Fitting a nanobody to a saccharopine dehydrogenase domain

The surface this nanobody covers is largely hydrophobic, formed by a helix, neighbouring strands and the loops around them. It belongs to a saccharopine dehydrogenase NADP binding domain-containing protein from Bacillales. Every structure here is modelled and every outcome is predicted from those models, so nothing is measured.

Target sequence: MMKQDIVVVGGYGHVGGQICKMLGDVYPGRVYAAGRRLEQAESFCQTMNGKVKPLQLTADESVDWQWLERTKLVIMCIDQESPAFARKCLMNGTHYMDISAKGSFLSQLEKLNAESCEATGVLSVGLALV

Starting nanobody: QVQLQESGGGLVQAGGSLRLSCTYSGQTLSVFAVGWFRQAPGKERETVATILPSVGRTQYADAVKGRFTISRDNAKDTVYLEMNSLKPEDTAVYYCASLEDLLNLSGFGNWGQGTQVTVSS

Modelled complex:
Amino acid sequence: MMKQDIVVVGGYGHVGGQICKMLGDVYPGRVYAAGRRLEQAESFCQTMNGKVKPLQLTADESVDWQWLERTKLVIMCIDQESPAFARKCLMNGTHYMDISAKGSFLSQLEKLNAESCEATGVLSVGLALV
Amino acid sequence: QVQLQESGGGLVQAGGSLRLSCTYSGQTLSVFAVGWFRQAPGKERETVATILPSVGRTQYADAVKGRFTISRDNAKDTVYLEMNSLKPEDTAVYYCASLEDLLNLSGFGNWGQGTQVTVSS
Repeated sequence: MMKQDIVVVGGYGHVGGQICKMLGDVYPGRVYAAGRRLEQAESFCQTMNGKVKPLQLTADESVDWQWLERTKLVIMCIDQESPAFARKCLMNGTHYMDISAKGSFLSQLEKLNAESCEATGVLSVGLALV
Repeated sequence: QVQLQESGGGLVQAGGSLRLSCTYSGQTLSVFAVGWFRQAPGKERETVATILPSVGRTQYADAVKGRFTISRDNAKDTVYLEMNSLKPEDTAVYYCASLEDLLNLSGFGNWGQGTQVTVSS
């Protein structure tokens, strides 16, 4: 089964929601609006005509990763305390793009590219830096 | 496919201003991001600024923060780079490029022809 889905974490927030709307038009049925609150993700997706689907997830190490097997790209739209989630994506062969990371956290994420010579994914962080 | 055309380059004295335009055409609804890049003679191409046109989110290289502004006019499928307080080190060929095929993940894959900006001291 090929990885073809796009998961937008923070996908029912202001920035993430607009990204989901745009990508849902381009890749209908392959975009997930993801976050901790399933009801909010479902409410956002009600207006998307099936183009964007809800996904409940917590961006930490304890999450059930079955959805990641079908996911080609994660777009991270919320701030994080640790690079652990991005590392898990790369180790699963899922590409990771972070549009929220800044400063020292951005530097931590960029080091994952150097550490990930055995990983199957490619890290993209900050559109101006990749 | 998306095609891009830059305009607005030229010769300007240090401290002056220019506005570059990047107009994109073709499959424009799929454009996720547009970026301005520059390359001076003998140097590697570098990112100047990027924008996500659908949401207006922007990023800037440190060397241009506070002096350059990237903006969009979605009705015209155009992205602008307003360059103020220009310095001789801003002299370069400026390119716009687009990122639209996220499932291919080849990065900014469609490039304009470039427009020369020359800042004289």

Numbering runs sequentially along each chain and follows no antibody scheme. Mutations are always in the binder, and each trial begins from the parent sequence, the best design so far.

In trial 1, Ser54 in CDR2 grazes target Gln18 and Met22, while Leu105 in CDR3 rests on target Leu73 and His95. Does S54G/L105I improve complementarity at the interface?

Result: No, predicted binding worsens greatly, and the parent sequence stays. No reliable pose emerges. Glycine may loosen CDR2, or isoleucine's branching near the backbone may fit the strands poorly, but the effects cannot be separated.

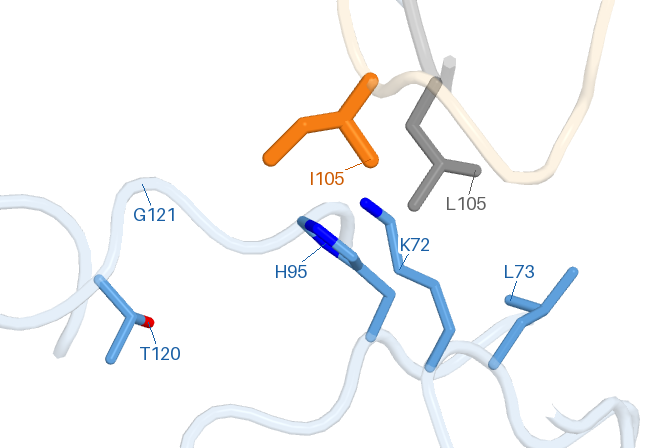
L105I is shown near target Lys72, Leu73 and His95, with the old side chain gray, the new one orange and target residues blue. Throughout, dashed lines are the polar contacts of just the one model drawn; the discussion ignores those that don't recur across predictions.

In trial 2, Leu52 and Leu99 brush target Ile19 and Met97 respectively. Leu102 lies against target Leu23 and Leu73, and its backbone hydrogen-bonds to Tyr27. Does L52Y/L99V/L102E do anything to binding at all?

Result: Yes, it is predicted to weaken it severely, and the variant is dropped. The binder cannot be placed with confidence. Burying a charged glutamate among leucines is a plausible cost, though the other mutations may contribute.

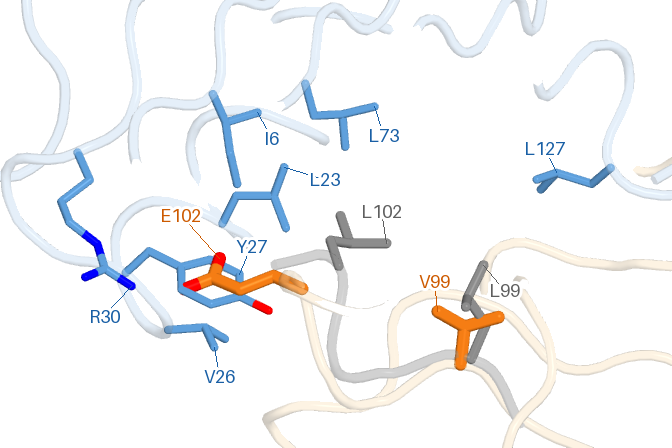
L102E and L99V are laid onto the earlier design's pose, with target Ile6, Leu23, Tyr27, Leu73 and Leu127.

In trial 3, Phe32 in CDR1 sits between the target's helix (Ile19, Met22, Leu23) and strands (Ile75, Met97). What would you predict for complex formation with F32L?

Result: Complex formation is predicted to be strongly disfavoured, so Phe32 stays. Leucine retains only target Met22 and Met97. Binder Arg57 gains contact with target Val15 but loses its hydrogen bond to the Ile99 backbone. Hydrophobicity alone seems insufficient here, and the broad aromatic ring probably spans a space that leucine cannot.

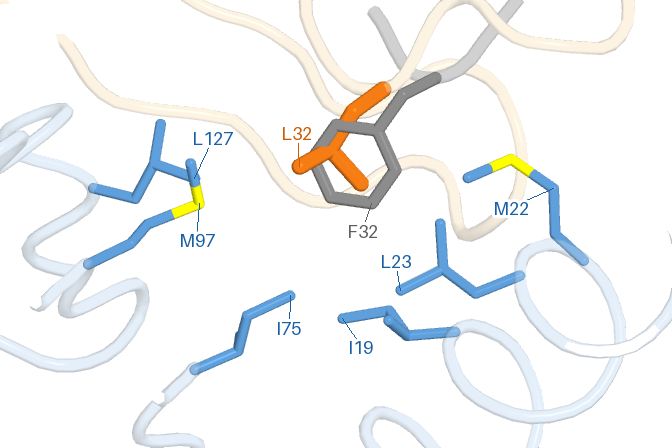
F32L is shown among target Ile19, Met22, Leu23, Ile75 and Met97.

In trial 4, Ala33 in CDR1 has no lasting contact with the target. Does A33P improve the fit between the surfaces?

Result: No, predicted binding is about unchanged, and the mutation is not kept. The pose shifts and Pro33 meets target Met97. Binder Val31 gains target Ile19, Phe32 gains Leu73, and Glu100 adds a hydrogen bond to Tyr27. However, binder Phe32 leaves target Met22 and Met97, and Val55 leaves Gln18, so gains and losses may cancel.

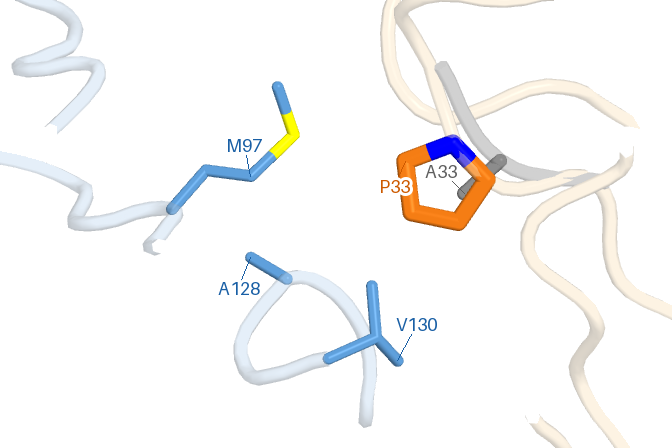
A33P is shown near target Met97, Ala128 and Val130, with the old binder laid onto the new pose.

In trial 5, Gln59 in CDR2 skims target Ile99 and Gly126. Leu103 in CDR3 contacts target Ile6, Tyr27 and Lys72, with a backbone hydrogen bond to that lysine. Does Q59A/L103M make any difference to binding?

Result: Yes, it is predicted to strengthen it, and this becomes the parent sequence. Met103 keeps leucine's interactions and also reaches target Gln4 and Arg30. Ala59 makes no steady contact, while binder Arg57 gains target Val15. Methionine's longer, flexible chain may suit this partly polar edge, although neither mutation is tested alone.

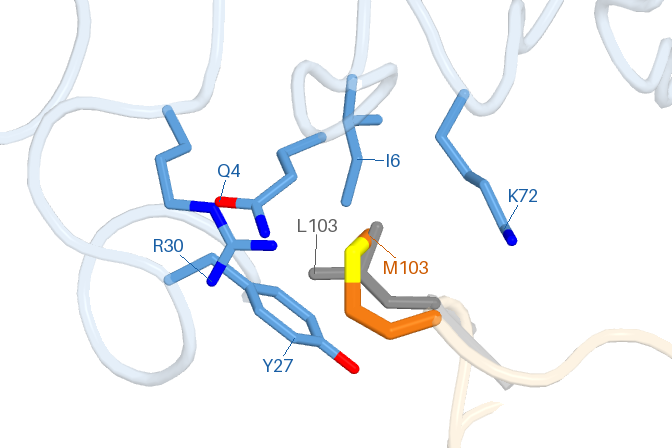
L103M is shown with target Gln4, Ile6, Tyr27, Arg30 and Lys72.

In trial 6, Phe32 bridges the target's helix and strands, and Leu99 in CDR3 lightly touches target Met97. How would you expect F32A/L99F to affect complex formation?

Result: It is predicted to be heavily disfavoured, and the parent sequence stands. There is no dependable pose. Alanine probably leaves a cavity that a ring added elsewhere cannot fill, and Phe99 may bring crowding of its own.

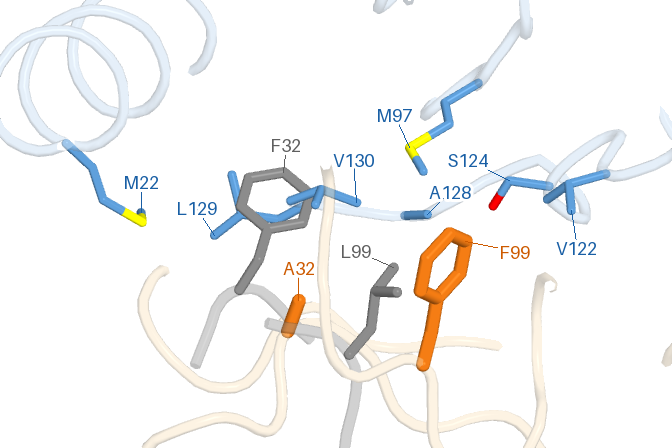
F32A and L99F are shown with target Met22, Met97, Val122 and Leu129.

In trial 7, Leu52 in CDR2 now rests on target Ile99, and Met103 stretches across the target patch around Ile6 and Tyr27. Does L52T/M103N improve complementarity?

Result: No, computed binding is far worse, and both mutations are discarded. The binder's placement becomes uncertain. Both side chains become shorter and more polar, which could sacrifice nonpolar packing in CDR2 and CDR3 together.

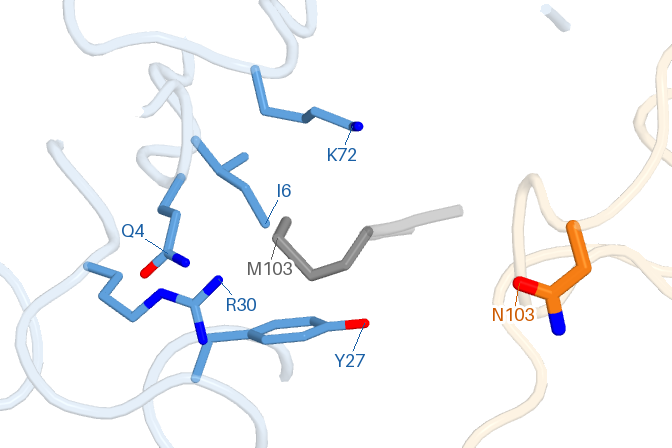
M103N is laid onto the earlier design's pose beside target Gln4, Ile6, Tyr27, Arg30 and Lys72.

In trial 8, Phe32 occupies its hydrophobic pocket, Leu102 contacts target Ile6, Leu23, Tyr27 and Leu73, and Leu105 covers target Leu73 and His95. Does F32L/L102S/L105V do anything to binding?

Result: Yes, predicted binding weakens sharply, and the variant is set aside. No trustworthy pose is found. F32L is damaging alone in trial 3, so we cannot tell how much the smaller CDR3 side chains add to the loss.

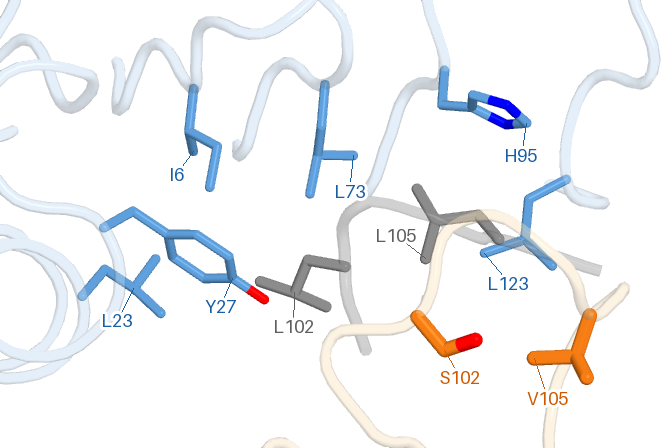
L102S and L105V are laid onto the earlier design's pose, with target Ile6, Leu23, Tyr27, Leu73 and His95.

In trial 9, Leu29 in CDR1 makes only glancing contact with target Met22. What is your prediction for complex formation with L29A?

Result: Complex formation is predicted to be favoured, and L29A joins the parent sequence. Alanine touches target Met22 just as lightly, so the contacts do not explain the gain.

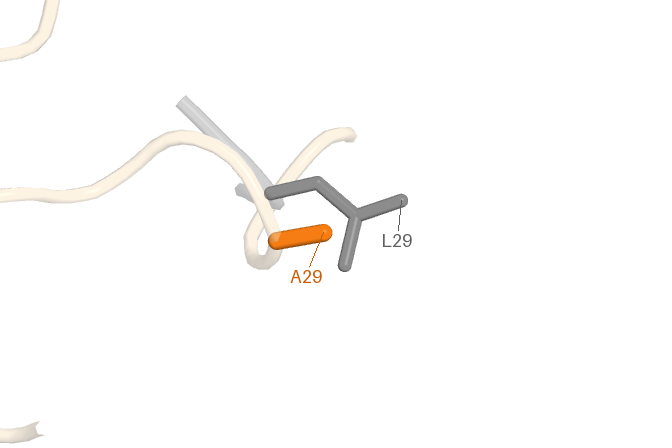
L29A is shown with no target residue close enough to be drawn.

In trial 10, Phe32 contacts target Met22, Leu23, Ile75 and Met97. Thr50 in CDR2 leans on target Leu127 and hydrogen-bonds to its backbone, while Ser106 in CDR3 has no regular partner. Does F32M/T50I/S106V make the interface more complementary?

Result: No, modelled binding becomes much worse, and the parent sequence is retained. The pose is too uncertain to read. Methionine lacks the flat ring and isoleucine lacks threonine's hydrogen-bonding hydroxyl; either loss could matter, as could S106V.

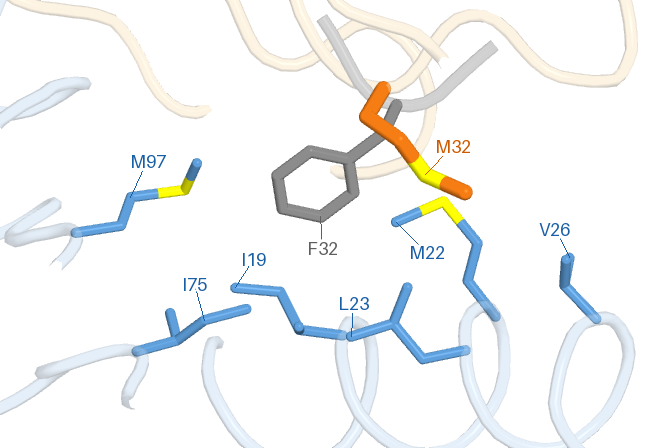
F32M is shown among target Ile19, Met22, Leu23, Val26, Ile75 and Met97.

In trial 11, Ser54 grazes target Gln18 and Met22, Ala59 brushes target Leu127, and the backbone of Glu100 in CDR3 hydrogen-bonds to target Tyr27. Does S54V/A59Q/E100S change binding at all?

Result: Yes, it is predicted to strengthen it, giving a new parent sequence with the original Gln59 restored. Val54 settles against target Met22, and binder Phe32 regains target Ile19. Gln59 only skims target Leu106 and Val125, as Ser100 does Tyr27. Valine's nonpolar contact with the helix may help, but the credit belongs to the whole set.

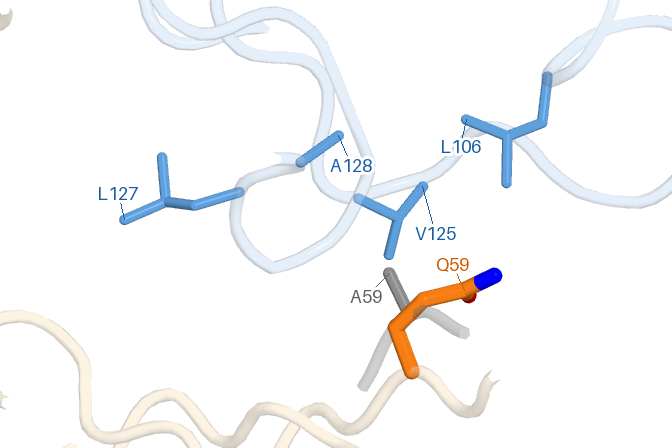
A59Q is shown with target Leu106, Val125, Leu127 and Ala128.

In trial 12, Leu52 lies on target Ile99 and Gly126, and Leu102 nestles among target Ile6, Leu23, Tyr27 and Leu73. What should L52V/L102S do to complex formation?

Result: It is predicted to be strongly disfavoured, and both leucines stay. The pose shifts, Ser102 has no stable contact, and Val52 scarcely reaches target Ile99. Binder Arg57 loses its hydrogen bond to target Ile99, and Met103 leaves target Gln4 and Ile6. New interactions of binder Phe37, Gln59 and Leu99 with target Val130, Asp98 and Met97 respectively do not compensate. The shorter side chains probably fail to hold the loops in place.

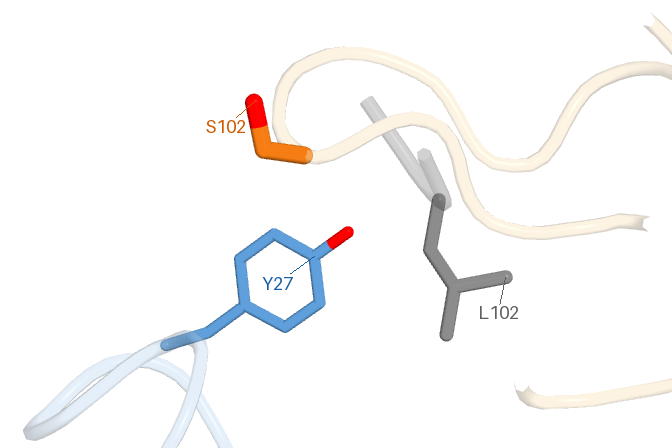
L102S is shown near target Tyr27, with the old binder laid onto the new pose.

In trial 13, Ala29 lightly touches target Met22 and Val26, Asp101 in CDR3 brushes target Tyr27, and Met103 contacts target Gln4, Ile6, Tyr27 and Lys72. Does A29S/D101N/M103P improve complementarity?

Result: No, predicted binding worsens, and the variant is not kept. Ser29 and Asn101 remain marginal contacts. Pro103 keeps the backbone hydrogen bond to target Lys72 but rests only against Tyr27. Binder Leu102 loses target Ile6, although the Ser100 backbone gains a hydrogen bond to target Tyr27. Proline's short reach is a likely contributor, though it is not isolated.

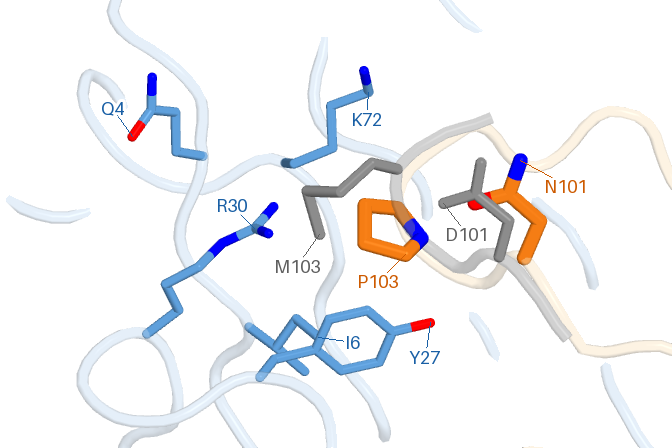
M103P and D101N are shown with target Gln4, Ile6, Tyr27, Arg30 and Lys72.

In trial 14, Thr58 in CDR2 only just reaches target Val125. Does T58V do anything to binding at all?

Result: Not really, it is predicted to be about neutral, and Thr58 stays. Valine makes no persistent contact. Exchanging a hydroxyl for a methyl probably matters little at the fringe of the interface.

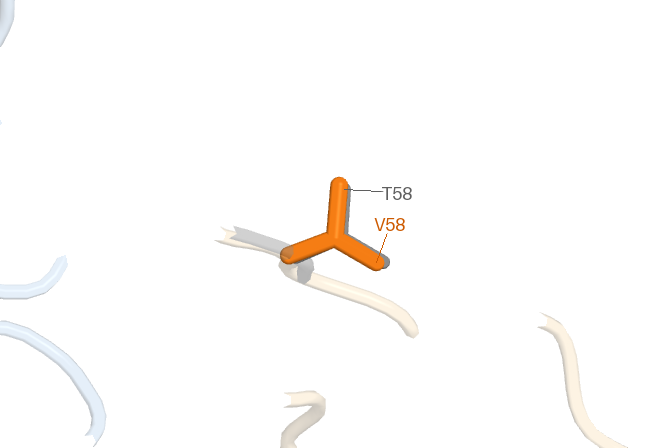
T58V is shown with no target residue near enough to be drawn.

In trial 15, Phe32 is surrounded by target Ile19, Met22, Leu23, Ile75 and Met97. What do you predict for complex formation with F32E?

Result: It is predicted to be greatly disfavoured, so Phe32 remains. No convincing pose is obtained. Glutamate removes the ring and would put a charge among nonpolar side chains, probably giving up its surrounding water with nothing in return.

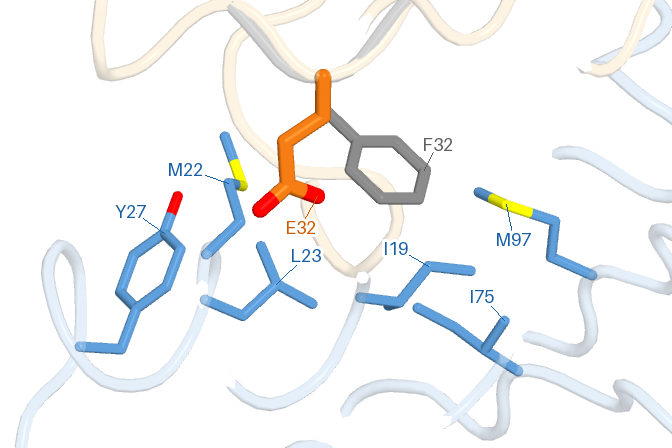
F32E is laid onto the earlier design's pose among target Ile19, Met22, Leu23, Ile75 and Met97.

The best design overall comes from trial 11. It carries L29A/S54V/E100S/L103M relative to the start, is predicted to bind far better, and has a confidently modelled interface.

Final nanobody: QVQLQESGGGLVQAGGSLRLSCTYSGQTASVFAVGWFRQAPGKERETVATILPVVGRTQYADAVKGRFTISRDNAKDTVYLEMNSLKPEDTAVYYCASLSDLMNLSGFGNWGQGTQVTVSS

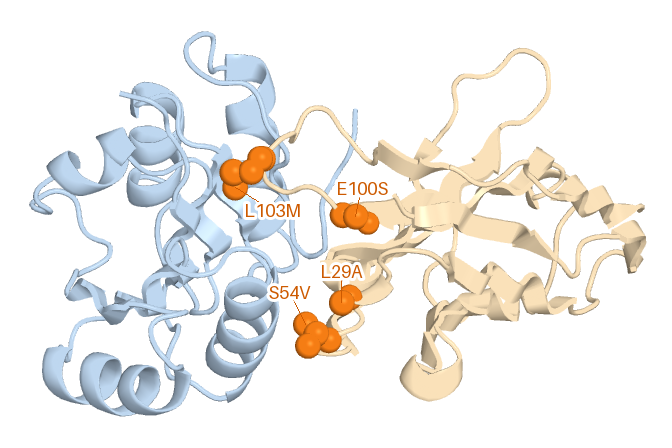
The whole final complex is shown with the target pale blue, the binder pale orange and side chains that differ from the start as orange spheres.

What, then, does this target want from a binder? The predictions most clearly favour phenylalanine at binder position 32, between the target's helix and strands, where even leucine falls far short. In CDR3 they favour Leu102 and Leu105 over the hydrophobic surface around target Leu73, and a long, flexible, nonpolar side chain at 103 reaching towards target Gln4 and Ile6. Backbone hydrogen bonds from this loop to target Tyr27 and Lys72 accompany that packing.

In CDR2, the favoured design uses Thr50 and Arg57 to hydrogen-bond to the target backbone at Gly126 and Ile99. Binder Leu52 covers those same residues, while Val54 and Val55 present nonpolar surfaces to the helix. The CDR2 and CDR3 preferences rest on combined mutations or modelled contacts alone, so they are less certain. The predictions argue against shrinking the central hydrophobic residues or making them polar or charged, and suggest more room for change at the edges, as with alanine at binder position 29.